Engineer: The target is a PAAR motif protein, with this sequence: MGKPAAKQGDMVVATDIHIVMIPSPGGPIPTPLPHPFTGQLDGQLSRDVKIDGNPAATQGSTATNSPAHIPQGGPFQSPPANRAEIMLGSTSVFVNGKPLARAGDTALTCNDPADLPGGSVIAAGTVFVGG

The starting minibinder is: SRAARRRALAARMRAEAKRVAREELGADPDDADIDVEFVNADDDIASAVFTLSDGRRYILIGDLDDPDNFGYKPMRPPR

This is the structural model for those sequences.
Amino acid sequence: MGKPAAKQGDMVVATDIHIVMIPSPGGPIPTPLPHPFTGQLDGQLSRDVKIDGNPAATQGSTATNSPAHIPQGGPFQSPPANRAEIMLGSTSVFVNGKPLARAGDTALTCNDPADLPGGSVIAAGTVFVGG
Amino acid sequence: SRAARRRALAARMRAEAKRVAREELGADPDDADIDVEFVNADDDIASAVFTLSDGRRYILIGDLDDPDNFGYKPMRPPR
Repeated sequence: MGKPAAKQGDMVVATDIHIVMIPSPGGPIPTPLPHPFTGQLDGQLSRDVKIDGNPAATQGSTATNSPAHIPQGGPFQSPPANRAEIMLGSTSVFVNGKPLARAGDTALTCNDPADLPGGSVIAAGTVFVGG
Repeated sequence: SRAARRRALAARMRAEAKRVAREELGADPDDADIDVEFVNADDDIASAVFTLSDGRRYILIGDLDDPDNFGYKPMRPPR
């Protein structure tokens, strides 16, 4: 039994770490804090293959965090990108020459100081794909 | 054991980074000591950042539960 195939509108979820500049008596302190990432797959999708009527997602497909990260206690040290990219997919099913993405596949999300592969694809539907 | 599987994956990722650099990207890694980190022990996802001899940087992703499955992409230069 495989995993549900991912498509436009499926989600990437993660907890992102971004540095917030927290005021203190000695000046702002760079403080790494967790921020929830939730984003729908909306970019770099198949132009010709659909899963349950929606463009298929693959390795390289992207998601936009919505709502955008909001800092608590101070401004972000660097503005978050609010983007994710799927990094892994099926080893046996390819769409447009790229591994088809499935529920549970790993995505990079924006993090400070660098993107981290802490994101996971959330997908459901009638099409299942093995690895 | 799980620790043994992680060590094996780290070794495979170092080898895969070298293979990708030479065979797909056309350059040797700048440093043979490629540092593999596990992002979350419960998620069993590993990353390795490597720098090519020409200065290009890449991130490689591996999965303990599917240890032959790798993905990589260029990293943006640091700001």

Analyst: All structures and outcomes here are computed predictions, not measurements.

Engineer: What does Asp66Gln do in the binder?

Analyst: It is expected to leave affinity about the same, so the starting design remains the reference. In this loop, aspartate only grazes the target's Thr91. The longer, neutral glutamine also brushes Arg102 and Gly131 but forms nothing firm.

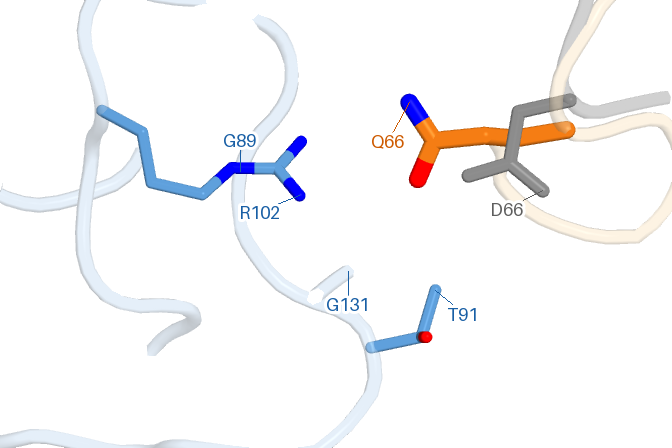
Asp66Gln near the target's Thr91, Arg102 and Gly131, with the old side chain gray, the new one orange and target residues blue. Throughout, dashed lines are the polar contacts of just the one model drawn; a bond that most other predictions lack is treated as absent in the text.

Engineer: And Ser47Gln, on the binder's second strand?

Analyst: This candidate is a better predicted binder and becomes the reference. Serine hardly reaches the target's Pro117, whereas glutamine lies against it, probably covering more of the proline ring.

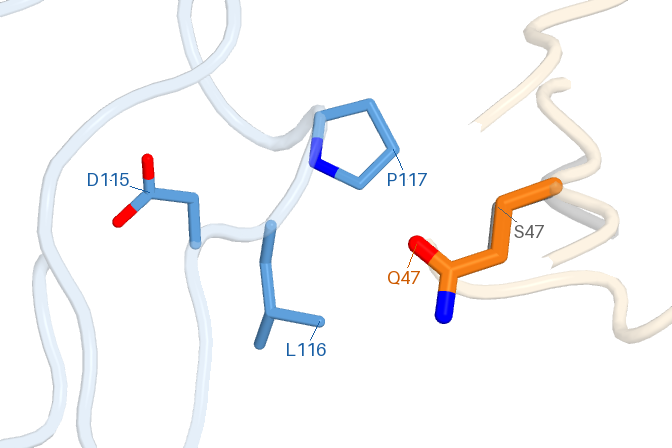
Ser47Gln beside the target's Asp115, Leu116 and Pro117.

Engineer: What about Asp66Glu?

Analyst: It is predicted to strengthen binding and is carried forward. Aspartate merely skims the target's Thr91 and Arg102, while glutamate forms a salt bridge with Arg102, despite approaching the like-charged Asp105. Since glutamine made no difference, both reach and negative charge seem necessary.

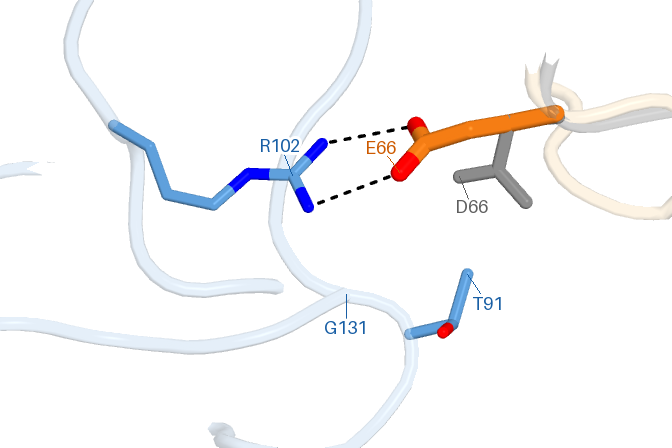
Asp66Glu with the target's Thr91, Arg102 and Gly131.

Engineer: How does the loop substitution Phe70Ile fare?

Analyst: The predicted effect is strongly negative, so Phe70 stays. Phenylalanine lightly touches the target's Gln59 and Leu88. Isoleucine keeps only the Leu88 contact, and the binder's Asn69 settles against that residue too. Such small changes don't explain the drop, though the ring may support the loop's shape.

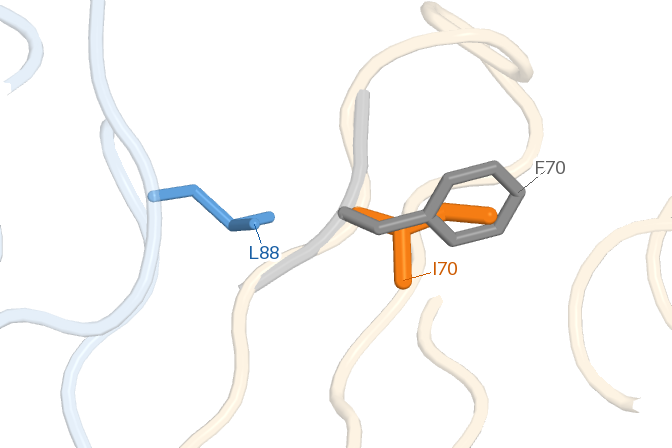
Phe70Ile next to the target's Leu88.

Engineer: What happens with Gly71Trp, on the fourth strand?

Analyst: It is expected to reduce affinity sharply and is dropped. Glycine sits just within reach of the target's Gln59, Met87 and Leu88. With tryptophan, the complex cannot be modelled reliably, so its contacts are unknown. There may be too little room for a large ring.

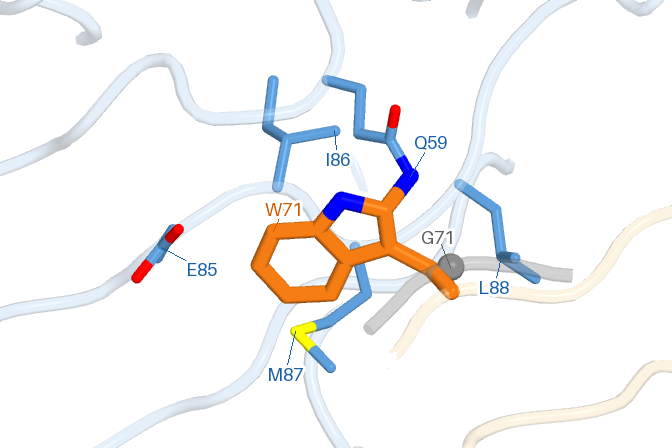
Gly71Trp near the target's Gln59, Met87 and Leu88.

Engineer: And Gln47Val?

Analyst: That gives a poorer predicted binder, and the reference keeps glutamine. Both side chains rest on the target's Pro117, so the contacts don't settle why. With serine also less favorable, length may matter more here than hydrophobicity.

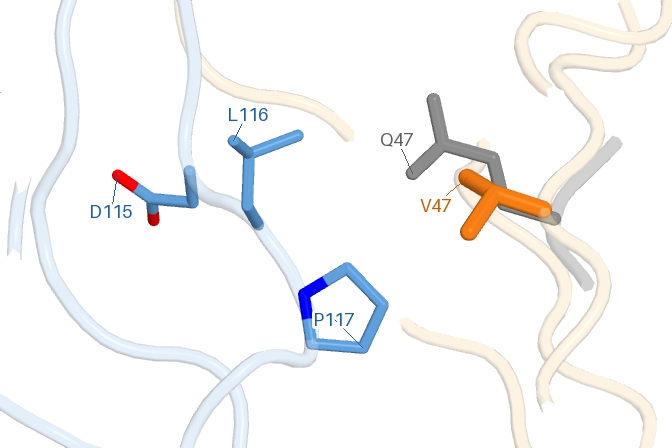
Gln47Val beside the target's Asp115, Leu116 and Pro117.

Engineer: What if Ile59Val and Glu66Asp come together?

Analyst: The pair is predicted to weaken binding, and neither is kept. On the binder's third strand, Ile59 nestles against the target's Leu108, which the shorter valine scarcely reaches. Asp66 gives up the Arg102 salt bridge and only grazes Thr91. Either loss could contribute.

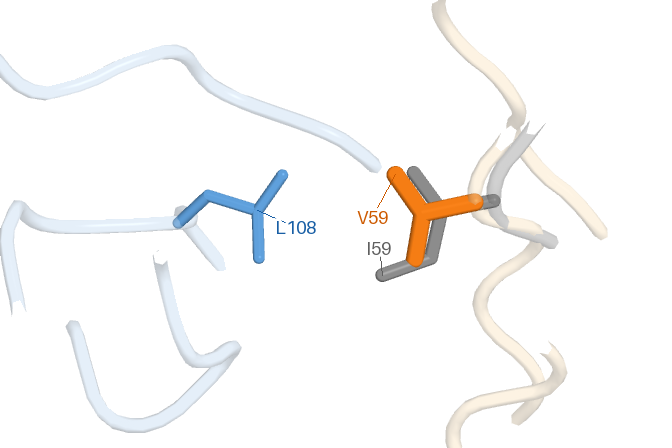
Ile59Val opposite the target's Leu108.

Engineer: How about Asn69Tyr?

Analyst: This candidate is a much poorer predicted binder and is set aside. The loop asparagine hydrogen-bonds to the backbone of the target's Gly89 and leans on Thr91. Tyrosine keeps the Thr91 contact, adds Pro99 and hydrogen-bonds to Gln59 instead. These new contacts apparently cannot replace the bond to the backbone.

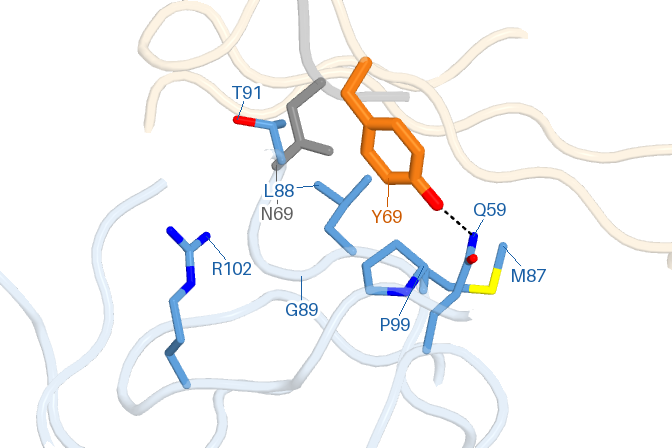
Asn69Tyr among the target's Gln59, Gly89, Thr91 and Pro99.

Engineer: What does reversing the charge with Glu66Lys do?

Analyst: It is expected to reduce affinity greatly, so glutamate stays. Lysine swaps the relationships, forming a salt bridge with the target's Asp105 while facing the like-charged Arg102. The binder's Asn69 also gains contact with Leu88. Of those two target charges, Arg102 appears to be the one to complement.

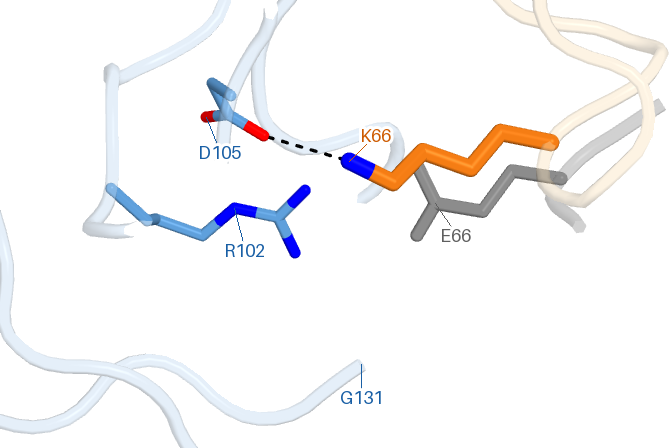
Glu66Lys with the target's Arg102, Asp105 and Gly131.

Engineer: And Ala11Glu combined with Glu66Asn?

Analyst: Their predicted effect is strongly negative, leaving the reference unchanged. Position 11, in the binder's first helix, has no consistent target contact with either residue. Asn66 loses the Arg102 salt bridge and just brushes the target's Gly131. That loss is a plausible cause, but the helix substitution may contribute too.

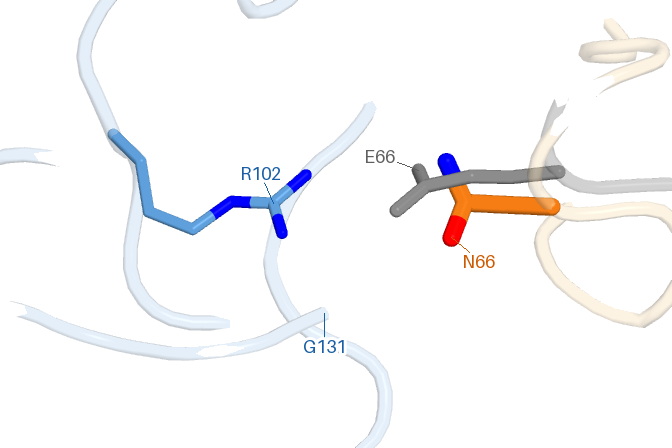
Glu66Asn near the target's Arg102 and Gly131.

Engineer: What comes of Ala27Asp with Ile61Val?

Analyst: Together they are expected to enhance affinity, and both enter the reference. Loop position 27 has no lasting target contact before or after. On the third strand, valine retains isoleucine's hydrophobic contacts with the target's Met87, Leu88 and Pro117, while the binder's Lys73 loses contact with Leu108. This doesn't explain the gain, and neither substitution can be credited alone.

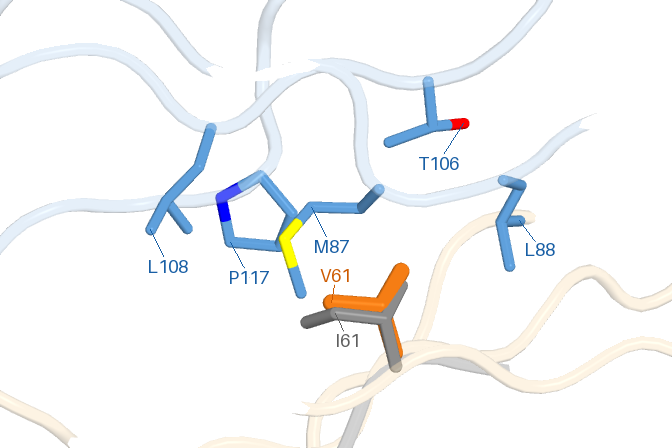
Ile61Val among the target's Met87, Leu88, Thr106, Leu108 and Pro117.

Engineer: And Val61Leu from there?

Analyst: It is predicted to weaken binding, so valine stays. Leucine still meets the target's Met87 and Pro117 but loses Leu88. Elsewhere, the binder's Lys73 regains Leu108, and Glu66 is no longer close to Asp105. Valine and isoleucine both branch next to the backbone, a shape that may fit this patch better.

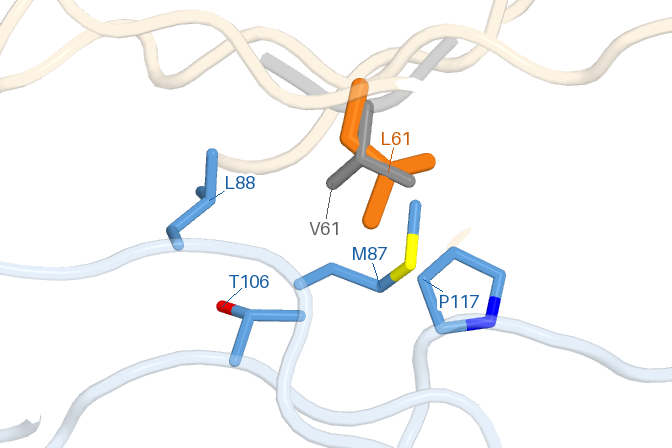
Val61Leu among the target's Met87, Leu88, Thr106 and Pro117.

Engineer: What about Lys73Arg, on the fourth strand?

Analyst: Predicted affinity is essentially unchanged, and the reference keeps lysine. Both residues form a salt bridge with the target's Glu85 and lie along Met87. Arginine also reaches Leu108, without evident benefit. Either long, positive side chain seems to serve.

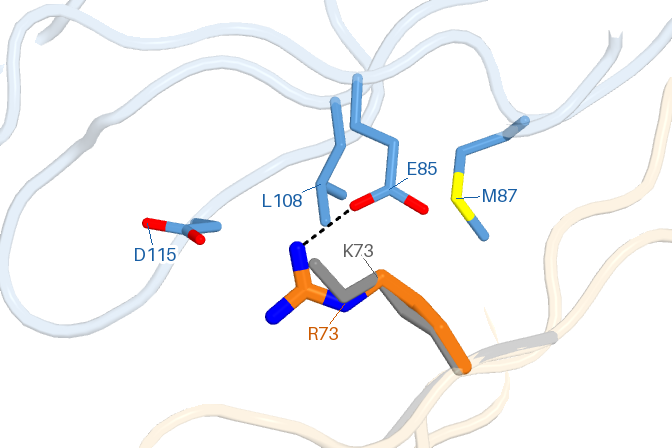
Lys73Arg with the target's Glu85, Met87, Leu108 and Asp115.

Engineer: What does Glu66Asp do by itself?

Analyst: It makes a poorer predicted binder and is not kept. The salt bridge with the target's Arg102 gives way to glancing contacts with Arg102 and Thr91. The charge is the same, which points to reach as the problem. This could also account for the earlier decline alongside Ile59Val, leaving that substitution's own cost uncertain.

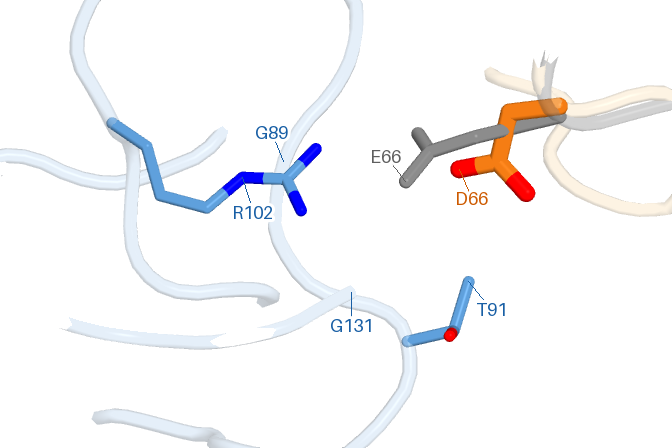
Glu66Asp near the target's Thr91 and Arg102.

Engineer: And Glu66Asp together with Gly71Val?

Analyst: That combination is predicted to weaken binding severely and is discarded. Asp66 again lacks the salt bridge. Val71 presses on the target's Gln59, Met87 and Leu88, which glycine only skims, but the binder's Ile59 loses its hold on Leu108 and Asn69 loses its hydrogen bond to Gly89. The decline exceeds that of Glu66Asp alone, suggesting that bulk at position 71 pushes other contacts apart.

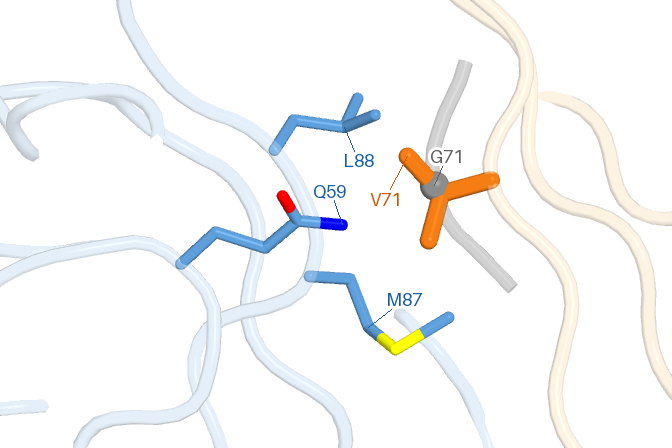
Gly71Val against the target's Gln59, Met87 and Leu88.

Engineer: How do Asp43Gly and Arg79Val fare together?

Analyst: The predicted effect is positive, and this candidate becomes the reference. Loop position 43 has no stable target contact in either form. At the binder's C-terminus, Arg79 has none either, but Val79 tucks against the target's Ser78, Asp112 and Pro113, and its backbone hydrogen-bonds to that of Pro113. Anchoring the tail plausibly helps, although its effect is not separated from that of Asp43Gly.

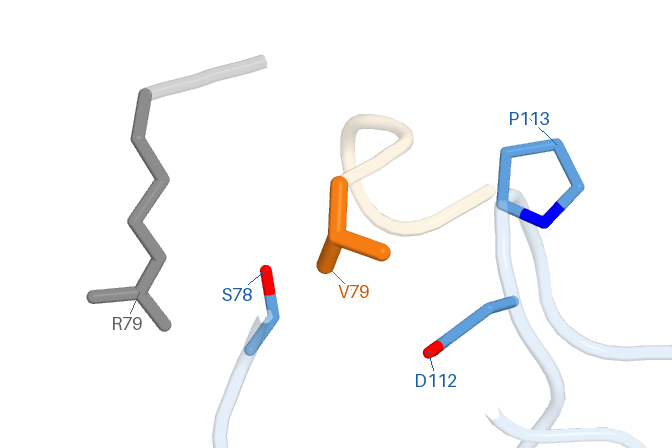
Arg79Val by the target's Ser78, Asp112 and Pro113, with the old binder overlaid on the new pose.

Engineer: Which design is best overall?

Analyst: That last candidate, a far better predicted binder than the start, with a confidently modelled interface. It carries Ala27Asp, Asp43Gly, Ser47Gln, Ile61Val, Asp66Glu and Arg79Val.

Its sequence is: SRAARRRALAARMRAEAKRVAREELGDDPDDADIDVEFVNADGDIAQAVFTLSDGRRYILVGDLDEPDNFGYKPMRPPV

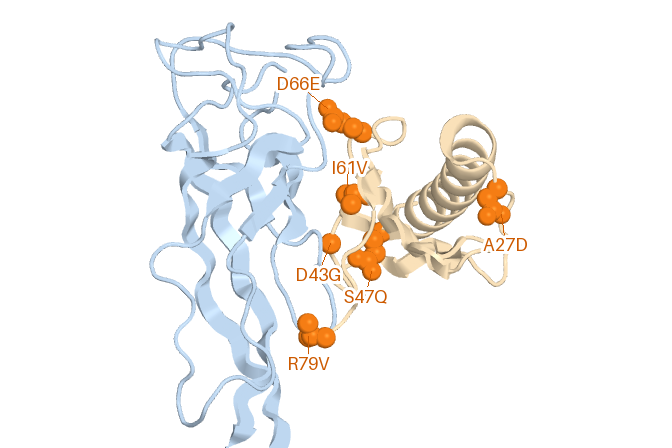
The final complex, with the target pale blue, the binder pale orange and side chains that differ from the start as orange spheres.

Engineer: So what does this target want from a binder?

Analyst: The predictions favor a closely fitted hydrophobic center. The binder's Val61 covers the target's Met87, Leu88, Thr106 and Pro117, and Ile59 covers Leu108. The binder's Val39 and Ile45 also meet Pro117, as does position 47, where glutamine outperforms serine and valine.

Around that center, they favor specific polar partners: glutamate at binder position 66 for the target's Arg102, asparagine at 69 for the Gly89 backbone, and lysine or arginine at 73 for Glu85. In the final model's tail, the binder's Arg76 forms a salt bridge with Asp115, while Pro78 and Val79 rest against Pro113, though none of these is varied alone.

On the binder, the predictions argue against a shorter, neutral or positive side chain at 66, leucine at 61, tyrosine at 69, trading Phe70 for isoleucine, and adding bulk in place of Gly71.